The target is a thiamine-binding protein domain-containing protein from Actinomycetota: MVGTMVLSAPQPKVRELCVLLRFLLKHKAGTMLHVEFTIEPFIEGSPGAHVTVAVAAVERFGLKVEFGPFGSSFSVTKEQLPEVIAELMRAAYGNGATYVSVDVGIE

The starting design is a 79-residue minibinder: QSYRERLLKLYKMAMDFMKKVAEKNGISEDSELVIKYKKEVADLFKKNIKEGVDVEETRLQTVDIIKEFRREIRRLKRQ

The two are predicted to dock like this:
């Protein structure tokens, strides 16, 4: 017979560990930023290389880019943001972008 | 496609986009915020049709309104 421990209520040490774990998980997650961006020129019907390469550059960081006809967006931590934006700009302007806008705010 | 048809398509895309943005953020389509910004877009399109503003310029002006819409949503979520 497998020994079974009866748990009625968390012991003081278990509750302290749960509080600490929740704090560490929340702290580790970091602050999320919402990023919106546009890349010109706009090509009706399909995006050009300046857009597709830039989106791929963002997605290589493991980020999901949501496409839209009035802009694209993704969520990112404060820690990753500068490097992601640098690569987005390199990809866009390296592939024919003439204008890039970026708008960032805390989620 | 004619000028009018292209603007109507763009308008429907803008309304659908704002709907999706609101839904993603848990905001009702019937909220004062969504109603206000849908009206701003509608007013823009009415004005631009009357003045003959080209479709791409209207799209860029719509992008600006939608940026403000998203900014207001983020402001509400911080409260």
């Amino acid at each position: 017979m497998v020994g079974t421990m009866v748990l009625s209520a968390p012991q003081p040490k278990v509750r302290e560990l749960c509080v600490l774990l929740r704090f560490l998980l929340k702290h580790k997650a970091g602050t999320m930023l919402h990023v919106e961006f546009t890349i010109e020129p706009f090509i009706e019907g399909s995006p050009g290389a300046h857009v597709t390469v830039a989106v791929a550059a963002v997605e290589r960081f493991g980020l999901k880019v949501e496409f839209g006809p009035f802009g694209s967006s993704f969520s990112v931590t404060k820690e990753q943001l500068p490097e992601v934006i640098a690569e987005l700009m390199r990809a866009a302007y390296g592939n024919g972008a003439t204008y890039v806008s970026v708008d960032v705010g805390i989620e | 496609q004619s000028y009018r048809e292209r603007l109507l398509k763009l308008y429907k895309m803008a309304m659908d986009f704002m709907k999706k943005v609101a839904e993603k953020n848990g905001i009702s389509e019937d909220s004062e915020l969504v109603i206000k910004y849908k009206k701003e877009v509608a007013d823009l399109f009415k004005k631009n049709i009357k003045e003959g503003v080209d479709v791409e310029e209207t799209r860029l002006q719509t992008v600006d309104i939608i940026k403000e819409f998203r900014r207001e949503i983020r402001r509400l979520k911080r409260q």

The site spans target loops and neighboring strands. Side chains from the binder's first and third helices surround the target's loop residue Phe70. Helix 1 also reaches target Glu66, while helix 3 meets target Phe42 in another loop and Glu36 and Ser101 on the strands. All structures and binding outcomes here are computed predictions, not experimental measurements.

## Lys67Tyr

Carrying Lys67Tyr, the binder is predicted to attach less firmly than the starting design. The lysine, on helix 3, hydrogen-bonds to target Ser101. The variant has no reliable pose, but a stiff ring may be unable to reproduce that bond. Lysine stays.

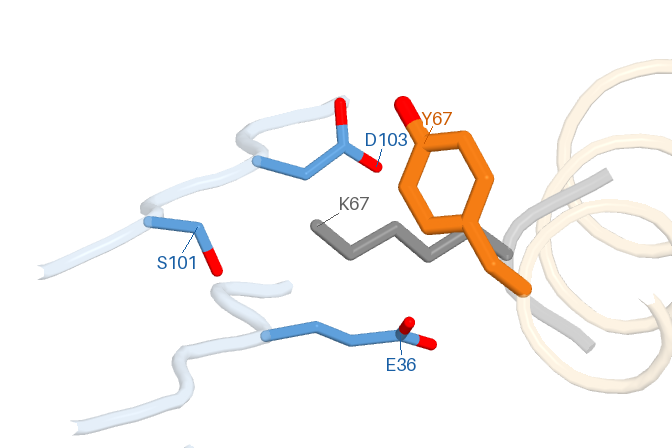
Lys67Tyr, with the old side chain in gray, the new one in orange, and target Glu36, Ser101 and Asp103 in blue. Each close-up shows one of several predicted models, with close polar atoms joined by dashes; a bond that most other predictions lack is treated as absent in the text.

## Ala14Phe

For the Ala14Phe variant, the predicted strength of binding shrinks. This helix 1 alanine sits against target Phe70, probably leaving little room for another ring, although the variant cannot be placed with confidence. Alanine is kept.

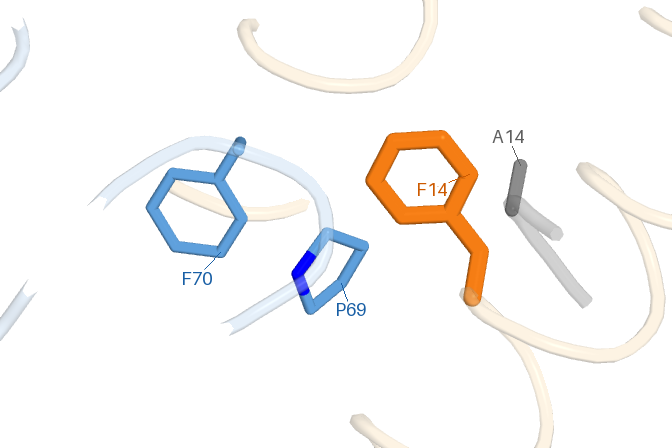
Ala14Phe beside target Pro69 and Phe70.

## Ile66Leu and Arg70Ala

Once Ile66Leu and Arg70Ala are made, the binder is expected to grip more loosely than the starting design. On helix 3, Ile66 touches target Phe70 and Arg70 forms a salt bridge with target Glu36. Alanine cannot make that bridge, but the new pose is uncertain and either mutation could be responsible. Both are dropped.

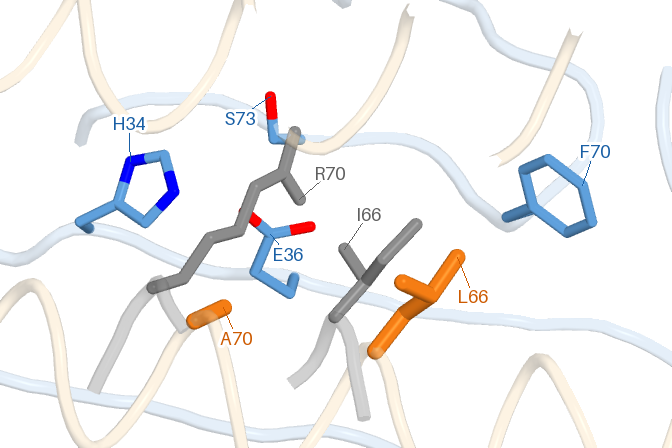
Ile66Leu and Arg70Ala with target His34, Glu36, Phe70 and Ser73.

## Lys67Met

With Lys67Met, the modelled binder attaches less firmly, and its position on the target is unclear. Methionine is flexible like lysine but lacks the charged amine that bonds to target Ser101. Together with the tyrosine result, this suggests that the amine matters, and lysine remains.

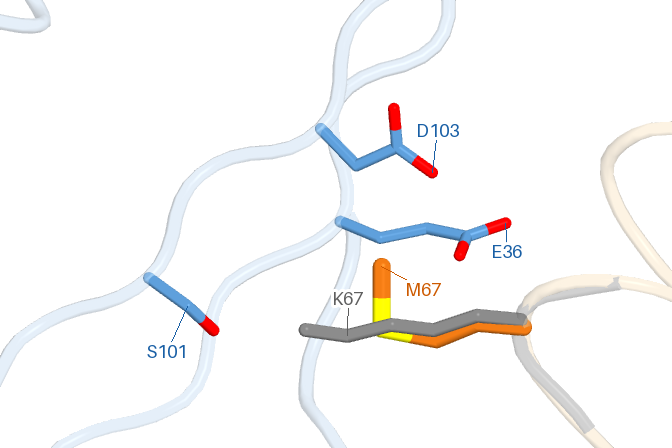
Lys67Met, laid onto the earlier design's pose, near target Glu36, Ser101 and Asp103.

## Glu56Gln

For the Glu56Gln variant, computed binding strength grows. The glutamate, early in helix 3, rests on target Phe42, whereas glutamine only grazes target Phe42 and Glu40. Removing a negative charge near that acidic residue may ease repulsion. This becomes the best design so far.

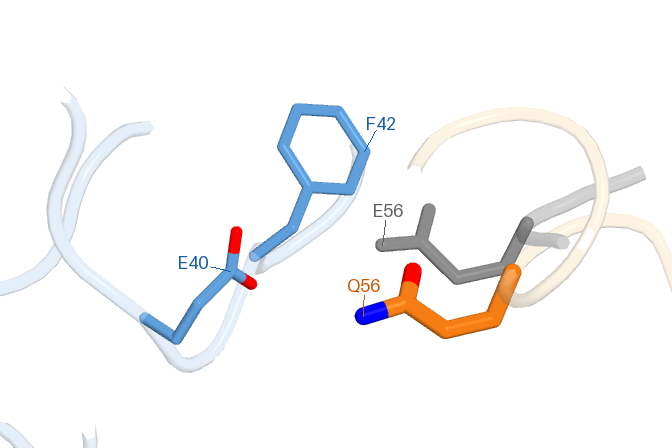
Glu56Gln beside target Glu40 and Phe42.

## Leu60Ala

Once Leu60Ala is added, the binder is predicted to grip far more tightly than the best design so far. Leucine lies against target Glu40, while alanine meets target Phe42 instead. Binder Val63 gains contact with target Thr38 and Phe42, though binder Arg74 loses its packing against target His34. The smaller side chain may let helix 3 settle more snugly, and it is carried forward.

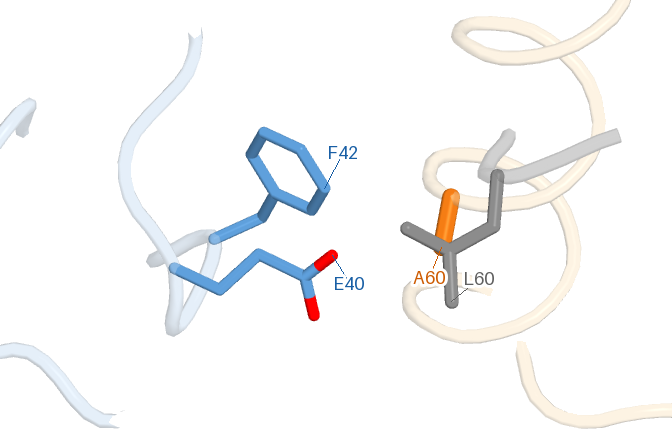
Leu60Ala with target Glu40 and Phe42.

## Ile27Leu

Carrying Ile27Leu, the binder is expected to attach about as firmly as before. Neither side chain makes lasting contact with the target from this loop position, which fits the outcome. Isoleucine stays.

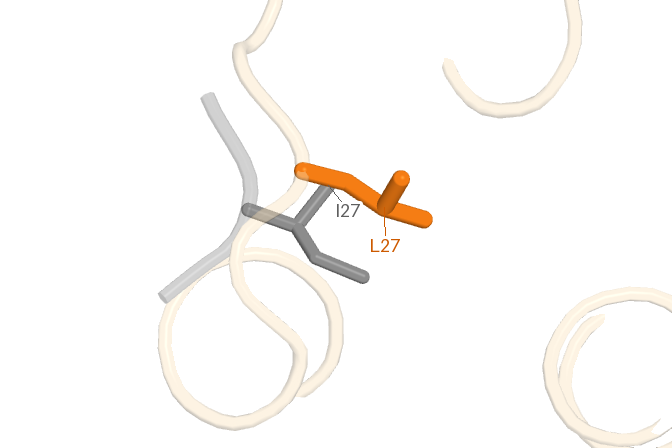
Ile27Leu, with no target residue close enough to draw.

## Asp30Glu

For the Asp30Glu variant, predicted binding holds roughly steady. The mutation lengthens a loop side chain while preserving its charge, and neither version engages the target consistently. It is not adopted.

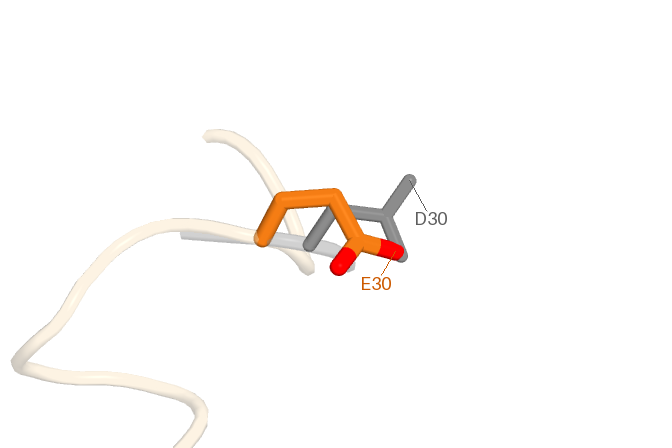
Asp30Glu, with no target residue in drawing range.

## Arg74Glu

Once Arg74Glu is made, the modelled grip is far looser than that of the best design so far. This helix 3 arginine forms a salt bridge with target Glu36. No dependable pose emerges for the variant, but reversing the charge plausibly turns attraction into repulsion. Arginine is retained.

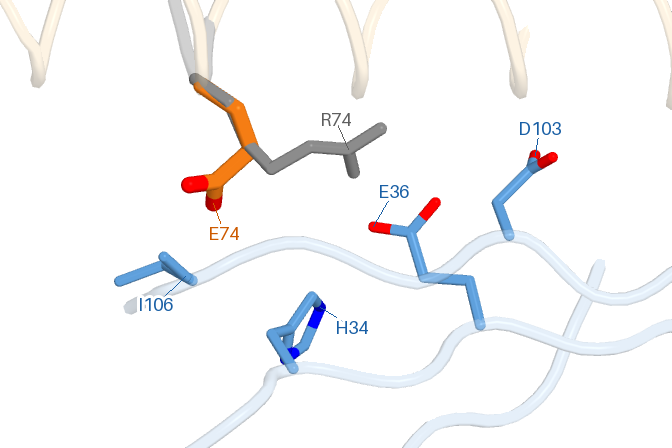
Arg74Glu, laid onto the earlier design's pose, with target His34, Glu36, Asp103 and Ile106.

## Arg59Met and Arg70Glu

Carrying Arg59Met and Arg70Glu, the binder is predicted to attach far less firmly. Binder Arg59 lies against target Phe42 and Phe70 and hydrogen-bonds to the backbone of target Pro69, a bond methionine's side chain cannot donate. Glutamate at binder position 70 would meanwhile face a like charge in target Glu36. The pose is unresolved and the effects cannot be separated. Neither mutation is kept.

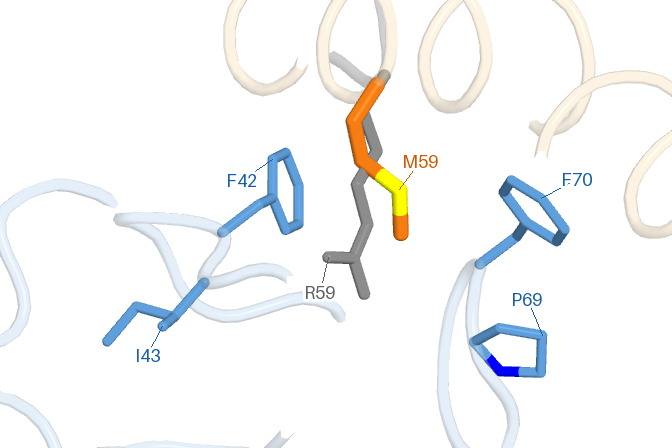
Arg59Met with target Phe42, Ile43, Pro69 and Phe70.

## Glu40Lys

For the binder's Glu40Lys variant, computed binding strength is about unchanged. This helix 2 position has no persistent target contact with either charge, which may be why the reversal is tolerated. Glutamate stays.

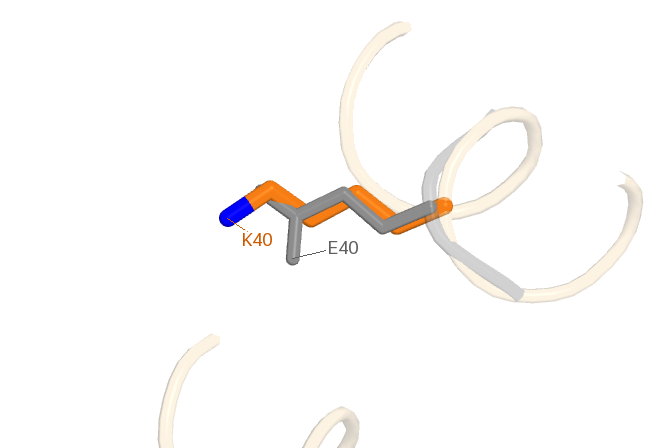
Binder mutation Glu40Lys, with no target residue near enough to show.

## Phe17Ile and Arg78Ile

Once Phe17Ile and Arg78Ile are made, the binder is expected to grip far more loosely than the best design so far. On helix 1, Ile17 still touches target Pro69 and Phe70, but on helix 3, Ile78 loses arginine's hydrogen bond to the backbone of target Ile106.

The losses spread: binder Met13 leaves target Phe70, binder Ala60 leaves target Phe42, and binder Lys24 gives up its salt bridge to target Glu66. Either mutation might unsettle the fit, and both are discarded.

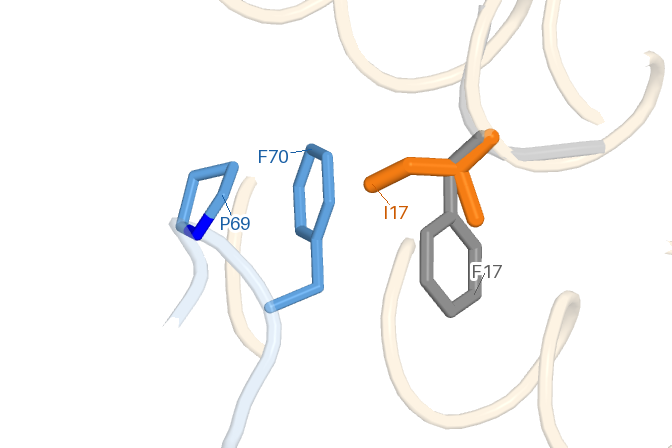
Phe17Ile near target Pro69 and Phe70, with the old binder laid onto the new pose.

## Phe17Ala and Arg74Tyr

With Phe17Ala and Arg74Tyr, the modelled binder attaches less firmly. Binder Ala17 keeps contact with target Phe70 but not Pro69. Binder Tyr74 trades the salt bridge to target Glu36 for packing and a hydrogen bond with target His34.

Binder Lys67 and Arg70 gain contacts with target Asp103 and His34, respectively. However, binder Ala60 and Val63 lose target Phe42, and Val63 also loses target Thr38. Helix 3 may be shifting toward the strands at the loop's expense, though neither mutation can be singled out. The pair is dropped.

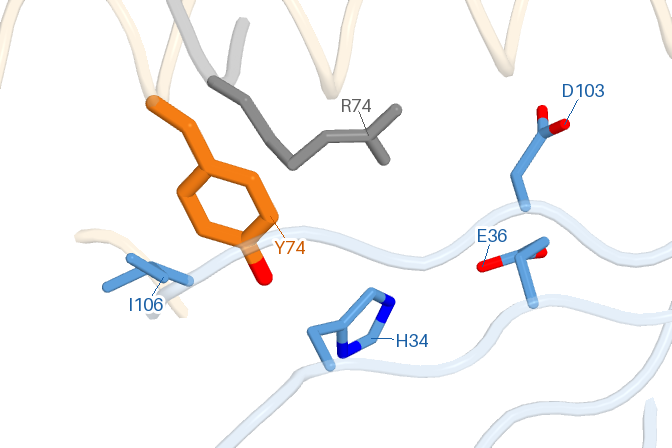
Arg74Tyr with target His34, Glu36, Asp103 and Ile106.

## Phe69Trp

For the Phe69Trp variant, the predicted strength of binding grows greatly. Neither ring makes steady contact with the target, so contacts do not explain the gain. The larger side chain might brace helix 3 within the binder, but that is conjecture. Tryptophan joins the best design so far.

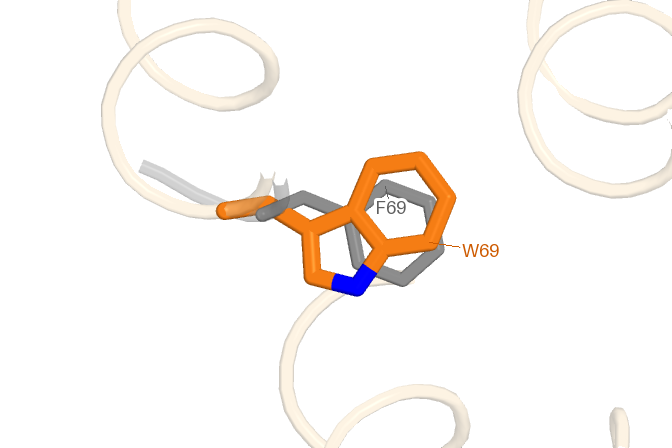
Phe69Trp, with no target residue close enough to appear.

## Arg59His and Asp64Glu

Once Arg59His and Asp64Glu are made, the binder is predicted to grip more tightly than the best design so far. Histidine, an aromatic hydrogen-bond donor, preserves arginine's packing against target Phe42 and Phe70 and its bond to the target's Pro69 backbone. Binder Glu64 just brushes target Tyr99, where aspartate had no regular partner.

Binder Leu10 gains target Phe42 as binder Ala60 and Val63 lose it, and binder Val55 replaces Gln56 against target Glu44. The credit cannot be divided, and both mutations are carried forward.

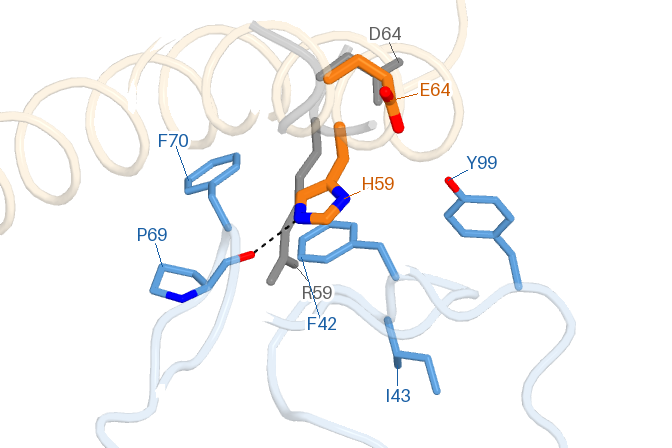
Arg59His and Asp64Glu with target Phe42, Ile43, Pro69, Phe70 and Tyr99.

## Val55Ile

Carrying Val55Ile, the binder is expected to attach with about equal firmness. Near the start of helix 3, valine touches target Glu44, and the longer isoleucine also reaches target Phe42. The added contact brings no evident benefit, so valine stays.

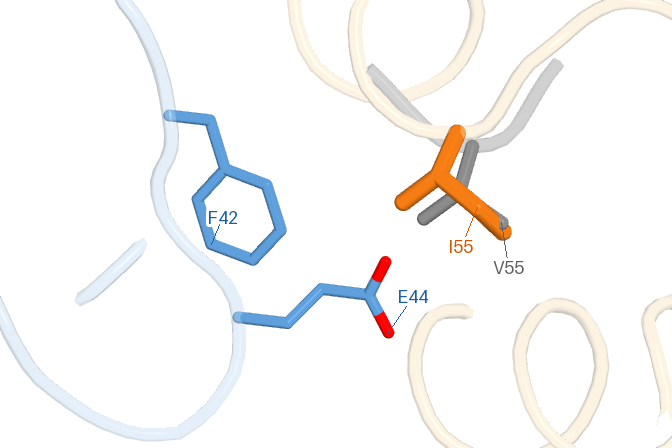
Val55Ile beside target Phe42 and Glu44.

## Met13Ser

For the Met13Ser variant, computed binding strength persists at about the same level. This helix 1 methionine lies against target Pro69 and Phe70, while serine only skims Phe70. Neighboring binder residues may cover that ring well enough without it. The mutation is not adopted.

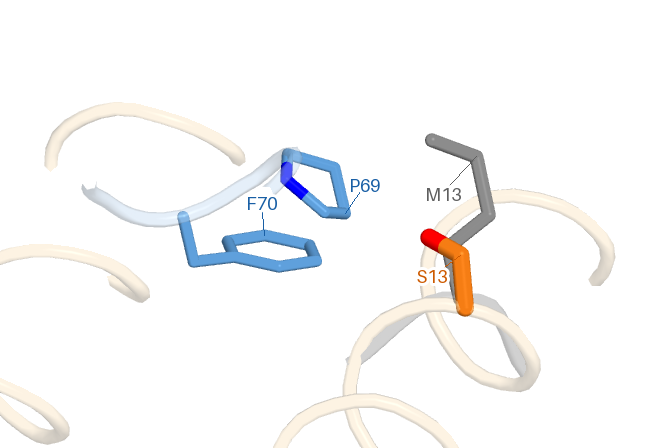
Met13Ser with target Pro69 and Phe70.

## Lys20Phe

Once Lys20Phe is made, the predicted grip is about as tight as that of the best design so far. The helix 1 lysine has no stable target contact, whereas phenylalanine leans on target Glu66. A nonpolar ring probably gains little from a charged partner, and lysine is kept.

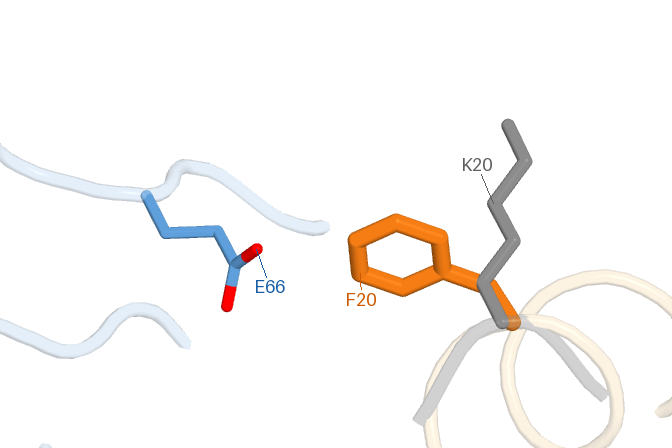
Lys20Phe beside target Glu66.

## The final design

The best design overall carries Glu56Gln, Arg59His, Leu60Ala, Asp64Glu and Phe69Trp, and is predicted to bind far more strongly than the start: QSYRERLLKLYKMAMDFMKKVAEKNGISEDSELVIKYKKEVADLFKKNIKEGVDVQETHAQTVEIIKEWRREIRRLKRQ

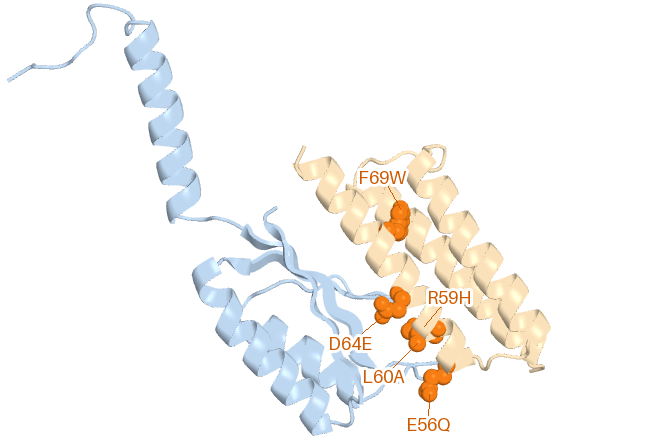
The final complex, with the target in pale blue, the binder in pale orange, and side chains that differ from the start as orange spheres.

## What this target wants

The predictions favor a largely nonpolar pocket around target Phe70, formed by binder Leu10, Met13, Ala14, Phe17, Thr62, Val63 and Ile66. Position 14 does better small, while position 13 tolerates serine. At binder position 59, arginine and histidine both combine packing against the target's rings with a hydrogen bond to its Pro69 backbone.

Along the strands, the predictions favor long, positively charged side chains. In the final model, binder Arg70 and Arg74 pair with target Glu36, and binder Arg71 and Arg74 with target Asp103. Binder Lys67 bonds to target Ser101, and binder Arg78 to the target's Ile106 backbone. At the loops, binder Arg6 and Lys24 form salt bridges with target Glu44 and Glu66, respectively.

Near target Glu40 and Phe42, the favored binder residues are a neutral glutamine at 56 and a small alanine at 60. Tryptophan is favored at binder position 69 despite having no steady target contact.

The predictions argue against crowding binder position 14, swapping Lys67 for an uncharged residue, or reversing the charge of Arg74. Replacing binder Phe17, Ile66, Arg70 or Arg78 also looks risky, although that evidence comes only from paired mutations.